The target is the C-type lysozyme inhibitor domain-containing protein from Legionella.

Target sequence: MKKAVFLVTLLLTSAVFAYTDYKLGGQYDCEGNEIGTGNVFKCTLTIKKTGETYASMAICDNGNAYTGTGIYDANTHFLSSGFINPKKLDETGIAMSHVKRDGSMESTWTYINKTTIARTRCIPHEKAK

Starting minibinder: SIKISPPVQRELDRLTQAFFDTLDAKDAVEKAPDNDKEPARSGGKKAISIMVQVADVVKEAAQ

Co-folded model of the target and the binder:
Amino acid sequence: MKKAVFLVTLLLTSAVFAYTDYKLGGQYDCEGNEIGTGNVFKCTLTIKKTGETYASMAICDNGNAYTGTGIYDANTHFLSSGFINPKKLDETGIAMSHVKRDGSMESTWTYINKTTIARTRCIPHEKAK
Amino acid sequence: SIKISPPVQRELDRLTQAFFDTLDAKDAVEKAPDNDKEPARSGGKKAISIMVQVADVVKEAAQ
């Protein structure tokens, strides 16, 4: 009787963890390299589901801020986003973010009409400590 | 890199919340019956206006 209850508990626990993997949303600490210069930059990124899409806001240590809208594919764990800098309209672009099991993200991004790709890595703020 | 003071961070947090609240309200109106959709038509402009304010605050902190 006690061994059967233990088996049921373990199965339920495993299912719960699998369904909560790949968390998307909340705040992130992000680091990447600028297109062109390759200089390191850091941002605080906030993502929230807003209806069928995800909205984002990035505040960066180079004095820039960005807003974006993304579509998340839960089967592949990719968030595909467009973004703008409202103060620098040529900093308008697209990003492809791979949400990993631990909730971190690895992103490739570029500006409209650019032919090179830059990369950014984001760690959930709660796990960045 | 920029260091953001506590008063500026509080303003950014307020604007960030207002930005996402505006998009949530826009989503709720778009799901409503047609006779309730009048407020949603301006929500996109409001969200962009808030983001411009965020960008202004961030730019000021960089100076």
């Amino acid at each position: 009787m006690k061994k059967a209850v233990f088996l049921v508990t373990l199965l339920l626990t495993s299912a719960v963890f699998a369904y909560t993997d790949y968390k998307l949303g909340g705040q992130y600490d992000c680091e990447g390299n600028e297109i062109g210069t390759g200089n390191v930059f850091k941002c605080t990124l906030t993502i929230k589901k807003t209806g069928e899409t995800y909205a984002s806001m990035a505040i960066c240590d180079n004095g820039n801020a960005y807003t974006g809208t993304g579509i998340y594919d839960a089967n592949t764990h990719f968030l595909s986003s467009g973004f703008i800098n409202p103060k620098k309209l040529d900093e308008t672009g697209i990003a492809m973010s791979h949400v990993k099991r631990d909730g971190s993200m690895e992103s490739t991004w570029t500006y409209i009409n650019k032919t090179t790709i830059a990369r950014t890595r984001c760690i959930p703020h709660e796990k960045a400590k | 890199s920029i260091k953001i003071s506590p008063p500026v961070q509080r303003e950014l947090d307020r604007l960030t919340q207002a930005f996402f609240d505006t998009l949530d309200a826009k989503d709720a109106v778009e799901k409503a019956p047609d006779n309730d959709k009048e407020p949603a038509r301006s929500g996109g402009k409001k969200a962009i206006s808030i983001m411009v304010q965020v960008a202004d605050v961030v730019k000021e902190a960089a100076q």

Every structure and outcome here is a model's prediction, not an experimental measurement.

## Variant 1: Asp24

Bearing the edit of aspartate 24 to tryptophan, the binder is predicted to bind less strongly than the starting design. This first-helix position loses its salt bridge to target Lys48, and the uncharged ring only grazes target Thr50 and Gly51, apparently a poor exchange.

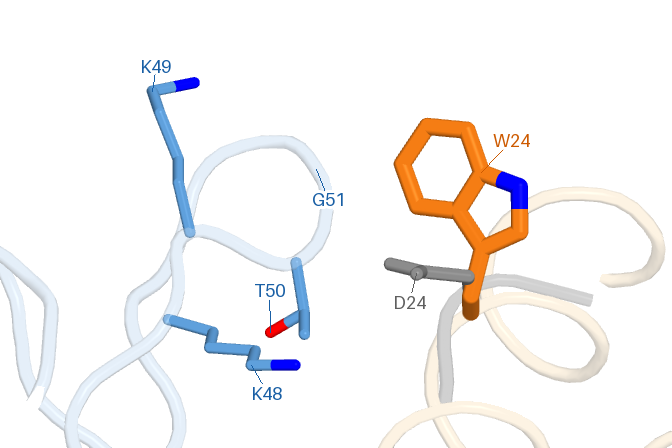
Aspartate 24 (gray) to tryptophan (orange) is shown with target Lys48, Thr50 and Gly51 (blue). Only one of the repeated predictions is pictured each time, with dashes for its possible hydrogen bonds; a bond that most other predictions lack is treated as absent in the text.

## Variant 2: Val58

Modeling suggests that, on changing valine 58 to threonine, the binder retains its affinity. Both side chains rest against target Ile59 and Gly63 from the second helix, probably because they share a small, branched shape. The edit is not kept.

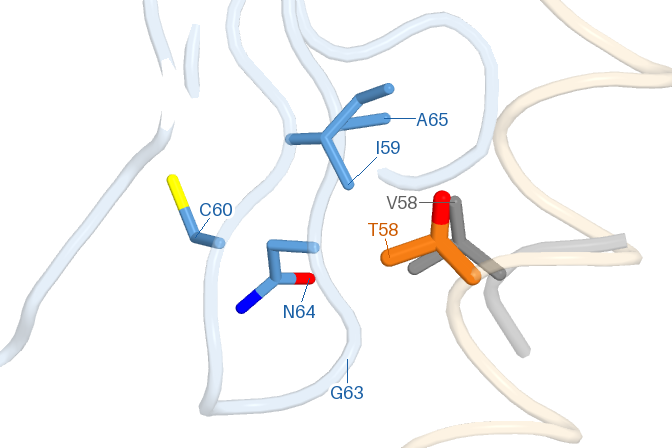
Valine 58 to threonine is shown with target Ile59 and Gly63.

## Variant 3: Val58

Take valine 58 to histidine: this variant is predicted to bind worse. Histidine keeps valine's partners and adds a hydrogen bond to the backbone of target Cys60, so the contacts do not explain the loss. The ring may be too bulky here.

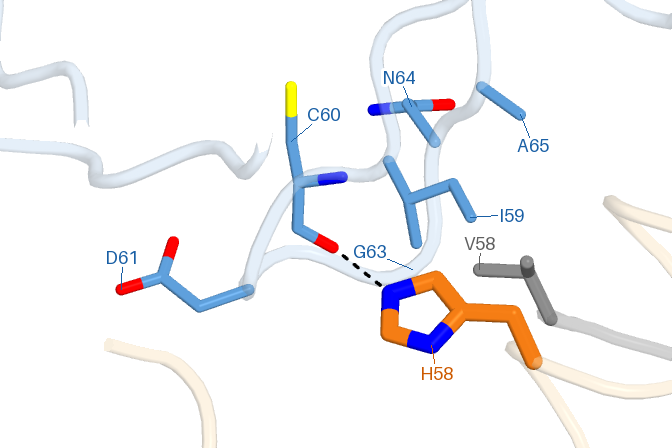
Valine 58 to histidine appears with target Ile59, Cys60 and Gly63.

## Variant 4: Ala55

With alanine 55 changed to tyrosine, predicted binding is about the same. On the second helix, alanine touches target Lys87, while tyrosine also reaches target Asn64, Ala65 and Asn85. Binder Lys59, however, comes near the like-charged target Lys88, perhaps offsetting the added contact. Alanine stays.

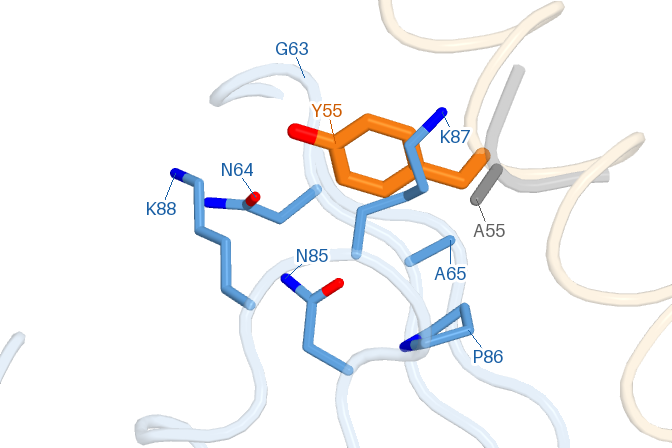
Alanine 55 to tyrosine appears with target Asn64, Ala65, Asn85 and Lys87.

## Variant 5: Val54

Modeling suggests that trimming valine 54 to alanine costs affinity. From the second helix, valine presses against target Met57 and Ile59, which alanine hardly reaches. The shorter side chain probably leaves this hydrophobic patch poorly covered.

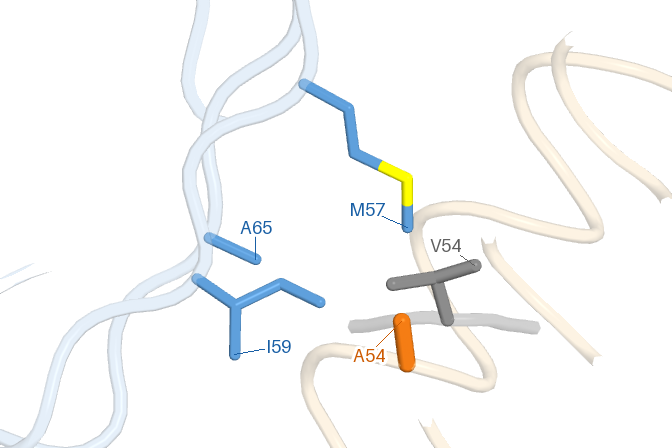
Valine 54 to alanine is shown with target Met57 and Ile59.

## Variant 6: Phe20

For phenylalanine 20 to leucine, the prediction is weaker binding. The first-helix ring spans target Thr46, Lys48, Ala55 and Ser56, whereas leucine keeps only Lys48. Hydrophobicity alone seems insufficient on these strands.

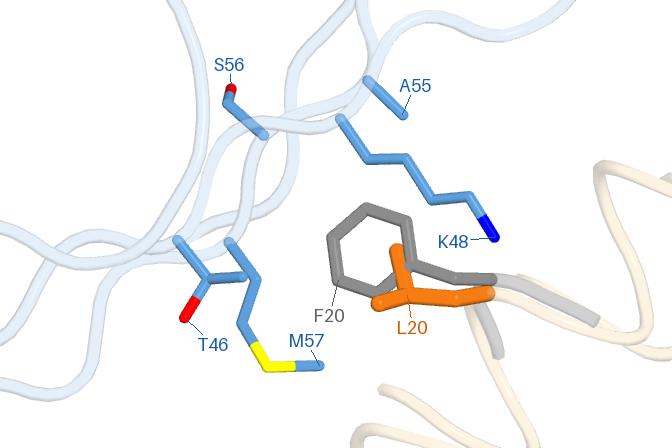
Phenylalanine 20 to leucine appears with target Thr46, Lys48, Ala55 and Ser56.

## Variant 7: Val58

Bearing valine 58 to asparagine, the binder has roughly unchanged predicted affinity. Asparagine still meets target Ile59 and Gly63 and adds hydrogen bonds to the target backbone at Cys60 and Asn64. These may only repay the cost of removing water from the amide. Valine stays.

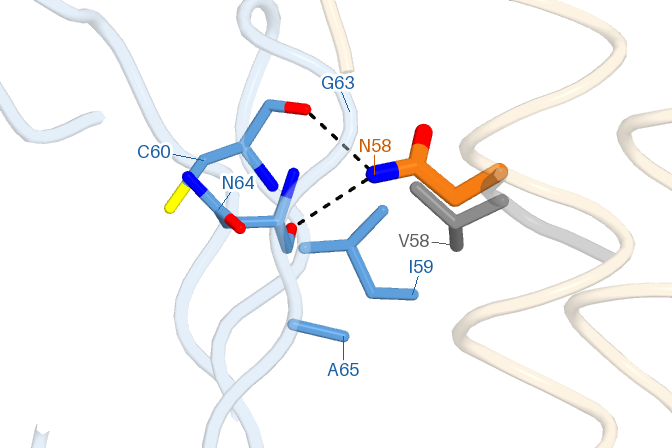
Valine 58 to asparagine is shown with target Ile59, Cys60, Gly63 and Asn64.

## Variant 8: Phe20

Modeling suggests that, on changing phenylalanine 20 to isoleucine, the binder loses affinity. Of the ring's partners, only target Lys48 remains, as with leucine, which points to a need for a broad, flat side chain. The starting design remains the best design so far.

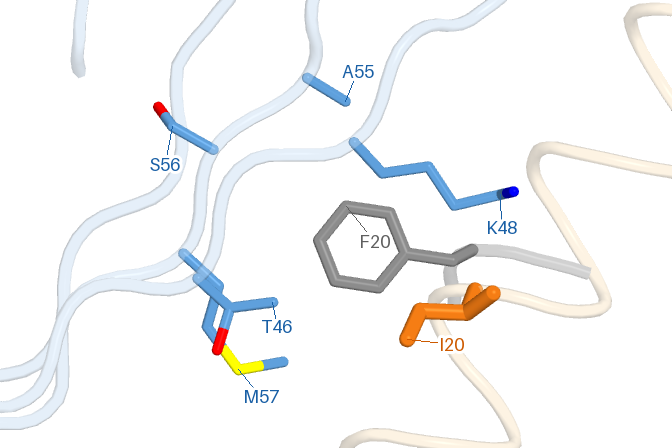
Phenylalanine 20 to isoleucine appears with target Thr46, Lys48, Ala55 and Ser56.

## Variant 9: Ile4

Consider isoleucine 4 to tyrosine: this variant is predicted to bind better. In the binder's opening loop, isoleucine only brushes target Ile59, while tyrosine lies against it, plausibly through its longer reach. Binder Ile2 also gains target Lys42, although binder Leu12 leaves target Ile59. Tyr4 is carried forward.

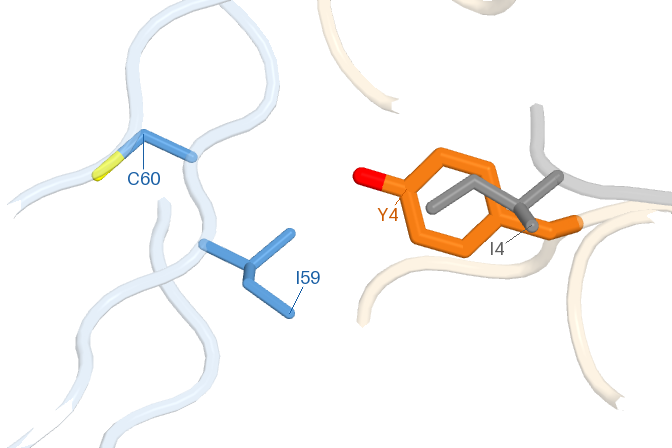
Isoleucine 4 to tyrosine is shown with target Ile59 and Cys60.

## Variant 10: Met51

With methionine 51 changed to tyrosine, the binder is predicted to bind far less strongly than the best design so far. This second-helix methionine fits against target Met57, Ala65, Tyr66 and Thr67. Tyrosine trades Ala65 and Tyr66 for target Pro86, and binder Thr16 loses target Met57. A rigid ring probably cannot follow the surface as the flexible chain does.

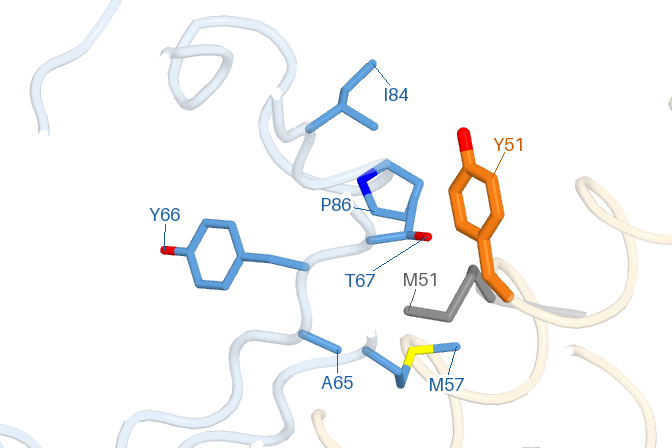
Methionine 51 to tyrosine appears with target Met57, Ala65, Tyr66, Thr67 and Pro86.

## Variant 11: Lys59

Modeling suggests that changing lysine 59 to serine preserves affinity. Either residue merely skims target Gly63 from the second helix, so neither length nor charge seems to matter much. The edit is not kept.

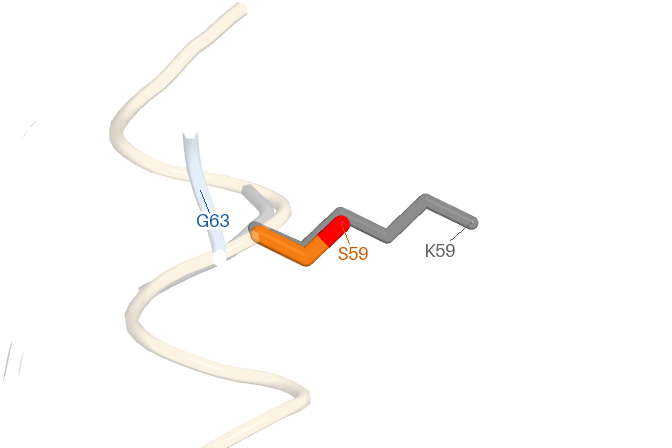
Lysine 59 to serine is shown with target Gly63.

## Variant 12: Pro39

For proline 39 to leucine, the prediction is stronger binding. Neither residue touches the target consistently, so contacts offer no explanation. Proline lacks a backbone amide hydrogen and restricts backbone shape, so leucine may suit the second helix better. Leu39 joins Tyr4 in the best design so far.

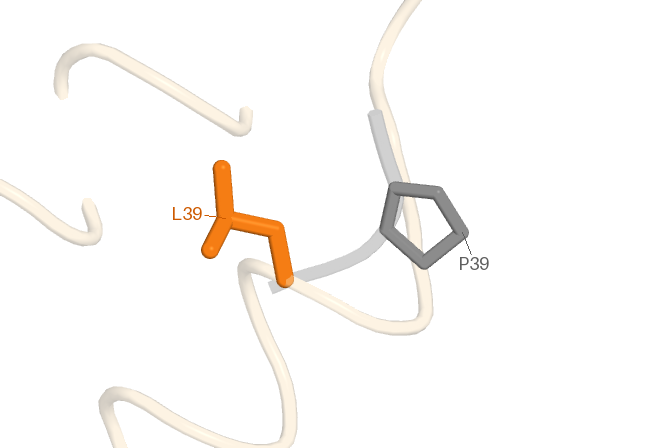
Proline 39 to leucine is shown with the old binder laid onto the new pose and no target residue close enough to draw.

## Variant 13: Lys31

Bearing lysine 31 to glutamine, the binder is expected to bind about as strongly. The first-helix lysine only grazes target Gly51, and glutamine has no lasting contact, so there is apparently little to lose. Lysine stays.

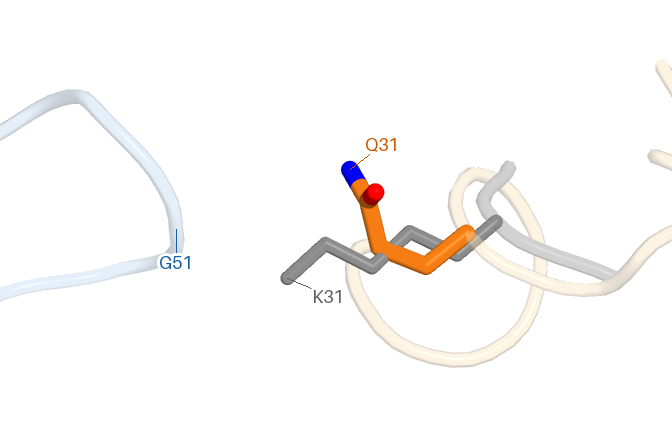
Lysine 31 to glutamine appears with target Gly51.

## Variant 14: Asp56

Modeling suggests that, on changing aspartate 56 to tyrosine, the binder loses affinity. The second-helix aspartate forms a salt bridge with target Lys87. Tyrosine leans on that lysine but cannot match its charge, the likely reason for the loss.

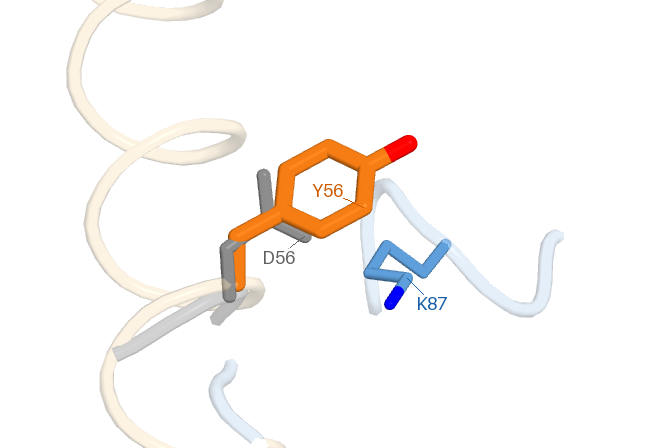
Aspartate 56 to tyrosine is shown with target Lys87.

## Variant 15: Ala55

Take alanine 55 to lysine: this variant is predicted to bind worse. Lysine keeps target Lys87, adds target Gly63, Asn64 and Ala65, and hydrogen-bonds to the Gly63 backbone. Since bulky tyrosine is tolerated here in the starting design, positive charge beside Lys87 is a likelier cause than size.

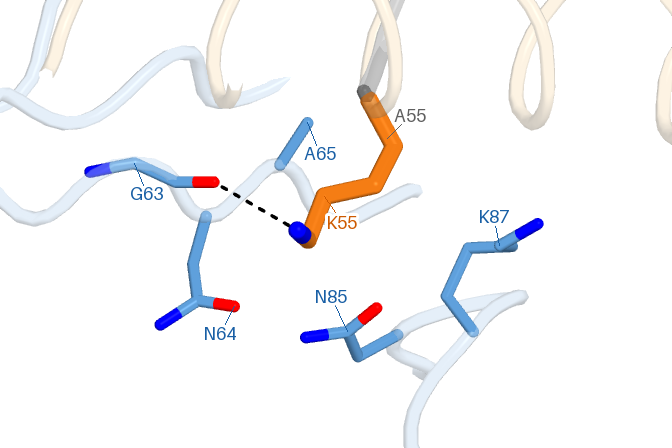
Alanine 55 to lysine appears with target Gly63, Asn64, Ala65 and Lys87.

## Variant 16: Ile48

With isoleucine 48 changed to methionine, the binder is predicted to bind more strongly. From the second helix, isoleucine scarcely reaches target Thr67, whereas methionine settles against it, probably because its unbranched chain extends farther. Binder Asp27 also picks up target Thr50. Met48 is carried forward.

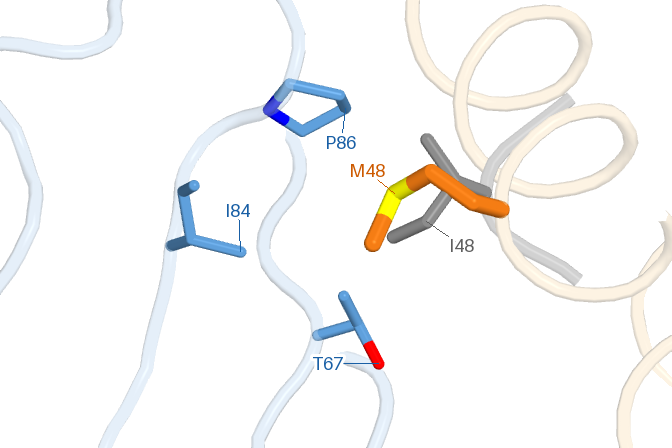
Isoleucine 48 to methionine is shown with target Thr67, Ile84 and Pro86.

## Variant 17: Asp27

Modeling suggests that changing aspartate 27 to threonine leaves affinity about level. The first-helix aspartate rests on target Thr50, while threonine only brushes Thr50 and neighboring Gly51, suggesting that this contact contributes little. Aspartate stays.

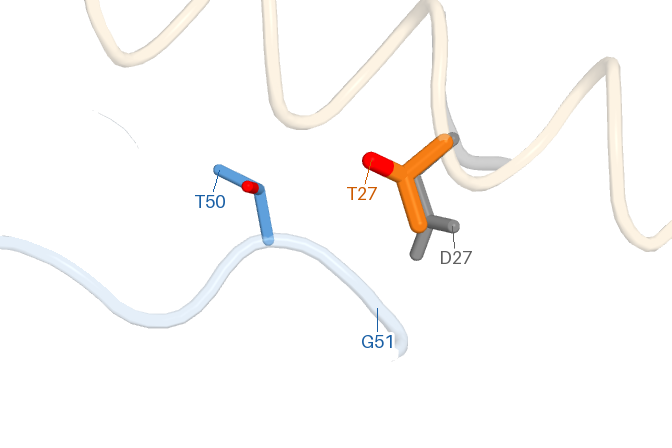
Aspartate 27 to threonine appears with target Thr50 and Gly51.

## Variant 18: Phe19

For phenylalanine 19 to lysine, the prediction is weaker binding. Both residues meet target Met57 from the first helix, and lysine adds hydrogen bonds to target Thr67 and the backbone of target Ser56. These probably cannot compensate for replacing a ring with a charge beside a hydrophobic patch.

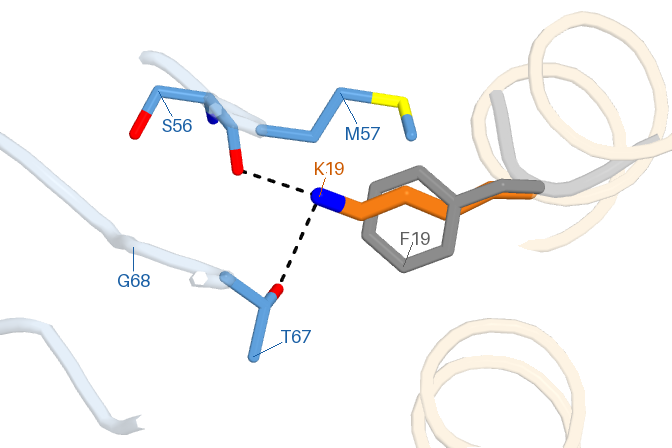
Phenylalanine 19 to lysine is shown with target Ser56, Met57 and Thr67.

## Variant 19: Asp27

Bearing aspartate 27 to glycine, the binder has much the same predicted affinity. Removing the side chain ends the contact with target Thr50, which again appears dispensable. The edit is not kept.

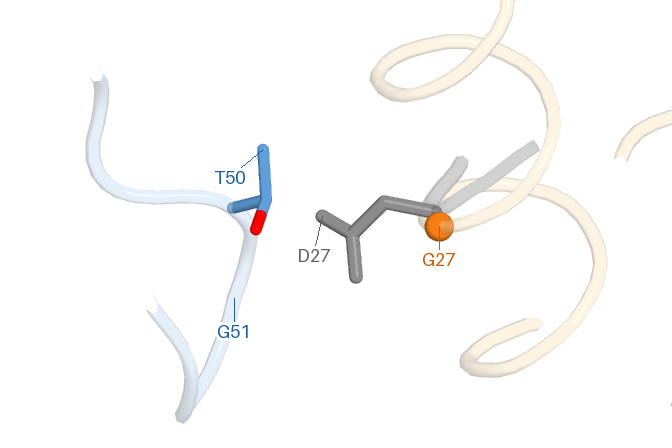
Aspartate 27 to glycine appears with target Thr50 and Gly51.

## What the target wants

The best design overall combines isoleucine 4 to tyrosine, proline 39 to leucine and isoleucine 48 to methionine. It is predicted to bind far better than the starting design, and its interface is modeled with confidence.

Final sequence: SIKYSPPVQRELDRLTQAFFDTLDAKDAVEKAPDNDKELARSGGKKAMSIMVQVADVVKEAAQ

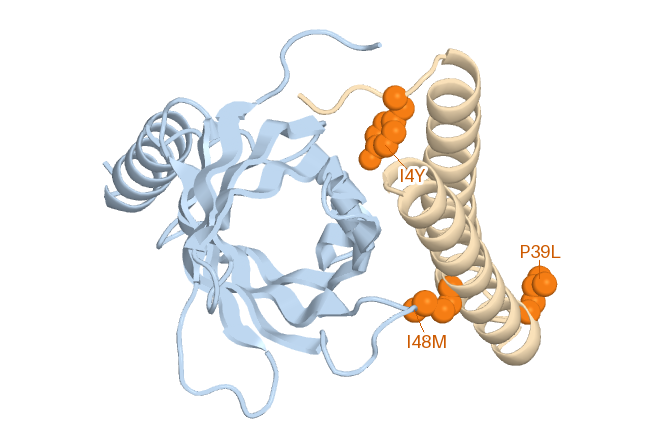
The final complex shows the target in pale blue, the binder in pale orange and the edited side chains as orange spheres.

The predictions favor hydrophobic coverage of the target's strands around Met57, Ile59 and Thr67. On the binder, that means aromatic rings at 4, 19 and 20, flexible methionines at 48 and 51, and valine rather than alanine at 54. They also favor binder Asp24 and Asp56, paired with target Lys48 and Lys87 respectively, and leucine over proline at binder position 39, away from the interface.

Binder positions 27, 31 and 59 tolerate the edits tried, and 58 accepts small polar residues. The predictions disfavor removing either salt bridge, shrinking Phe20, or placing lysine at 19 or 55, histidine at 58 or, above all, tyrosine at 51. Extra hydrogen bonds or contacts do not by themselves ensure better predicted binding.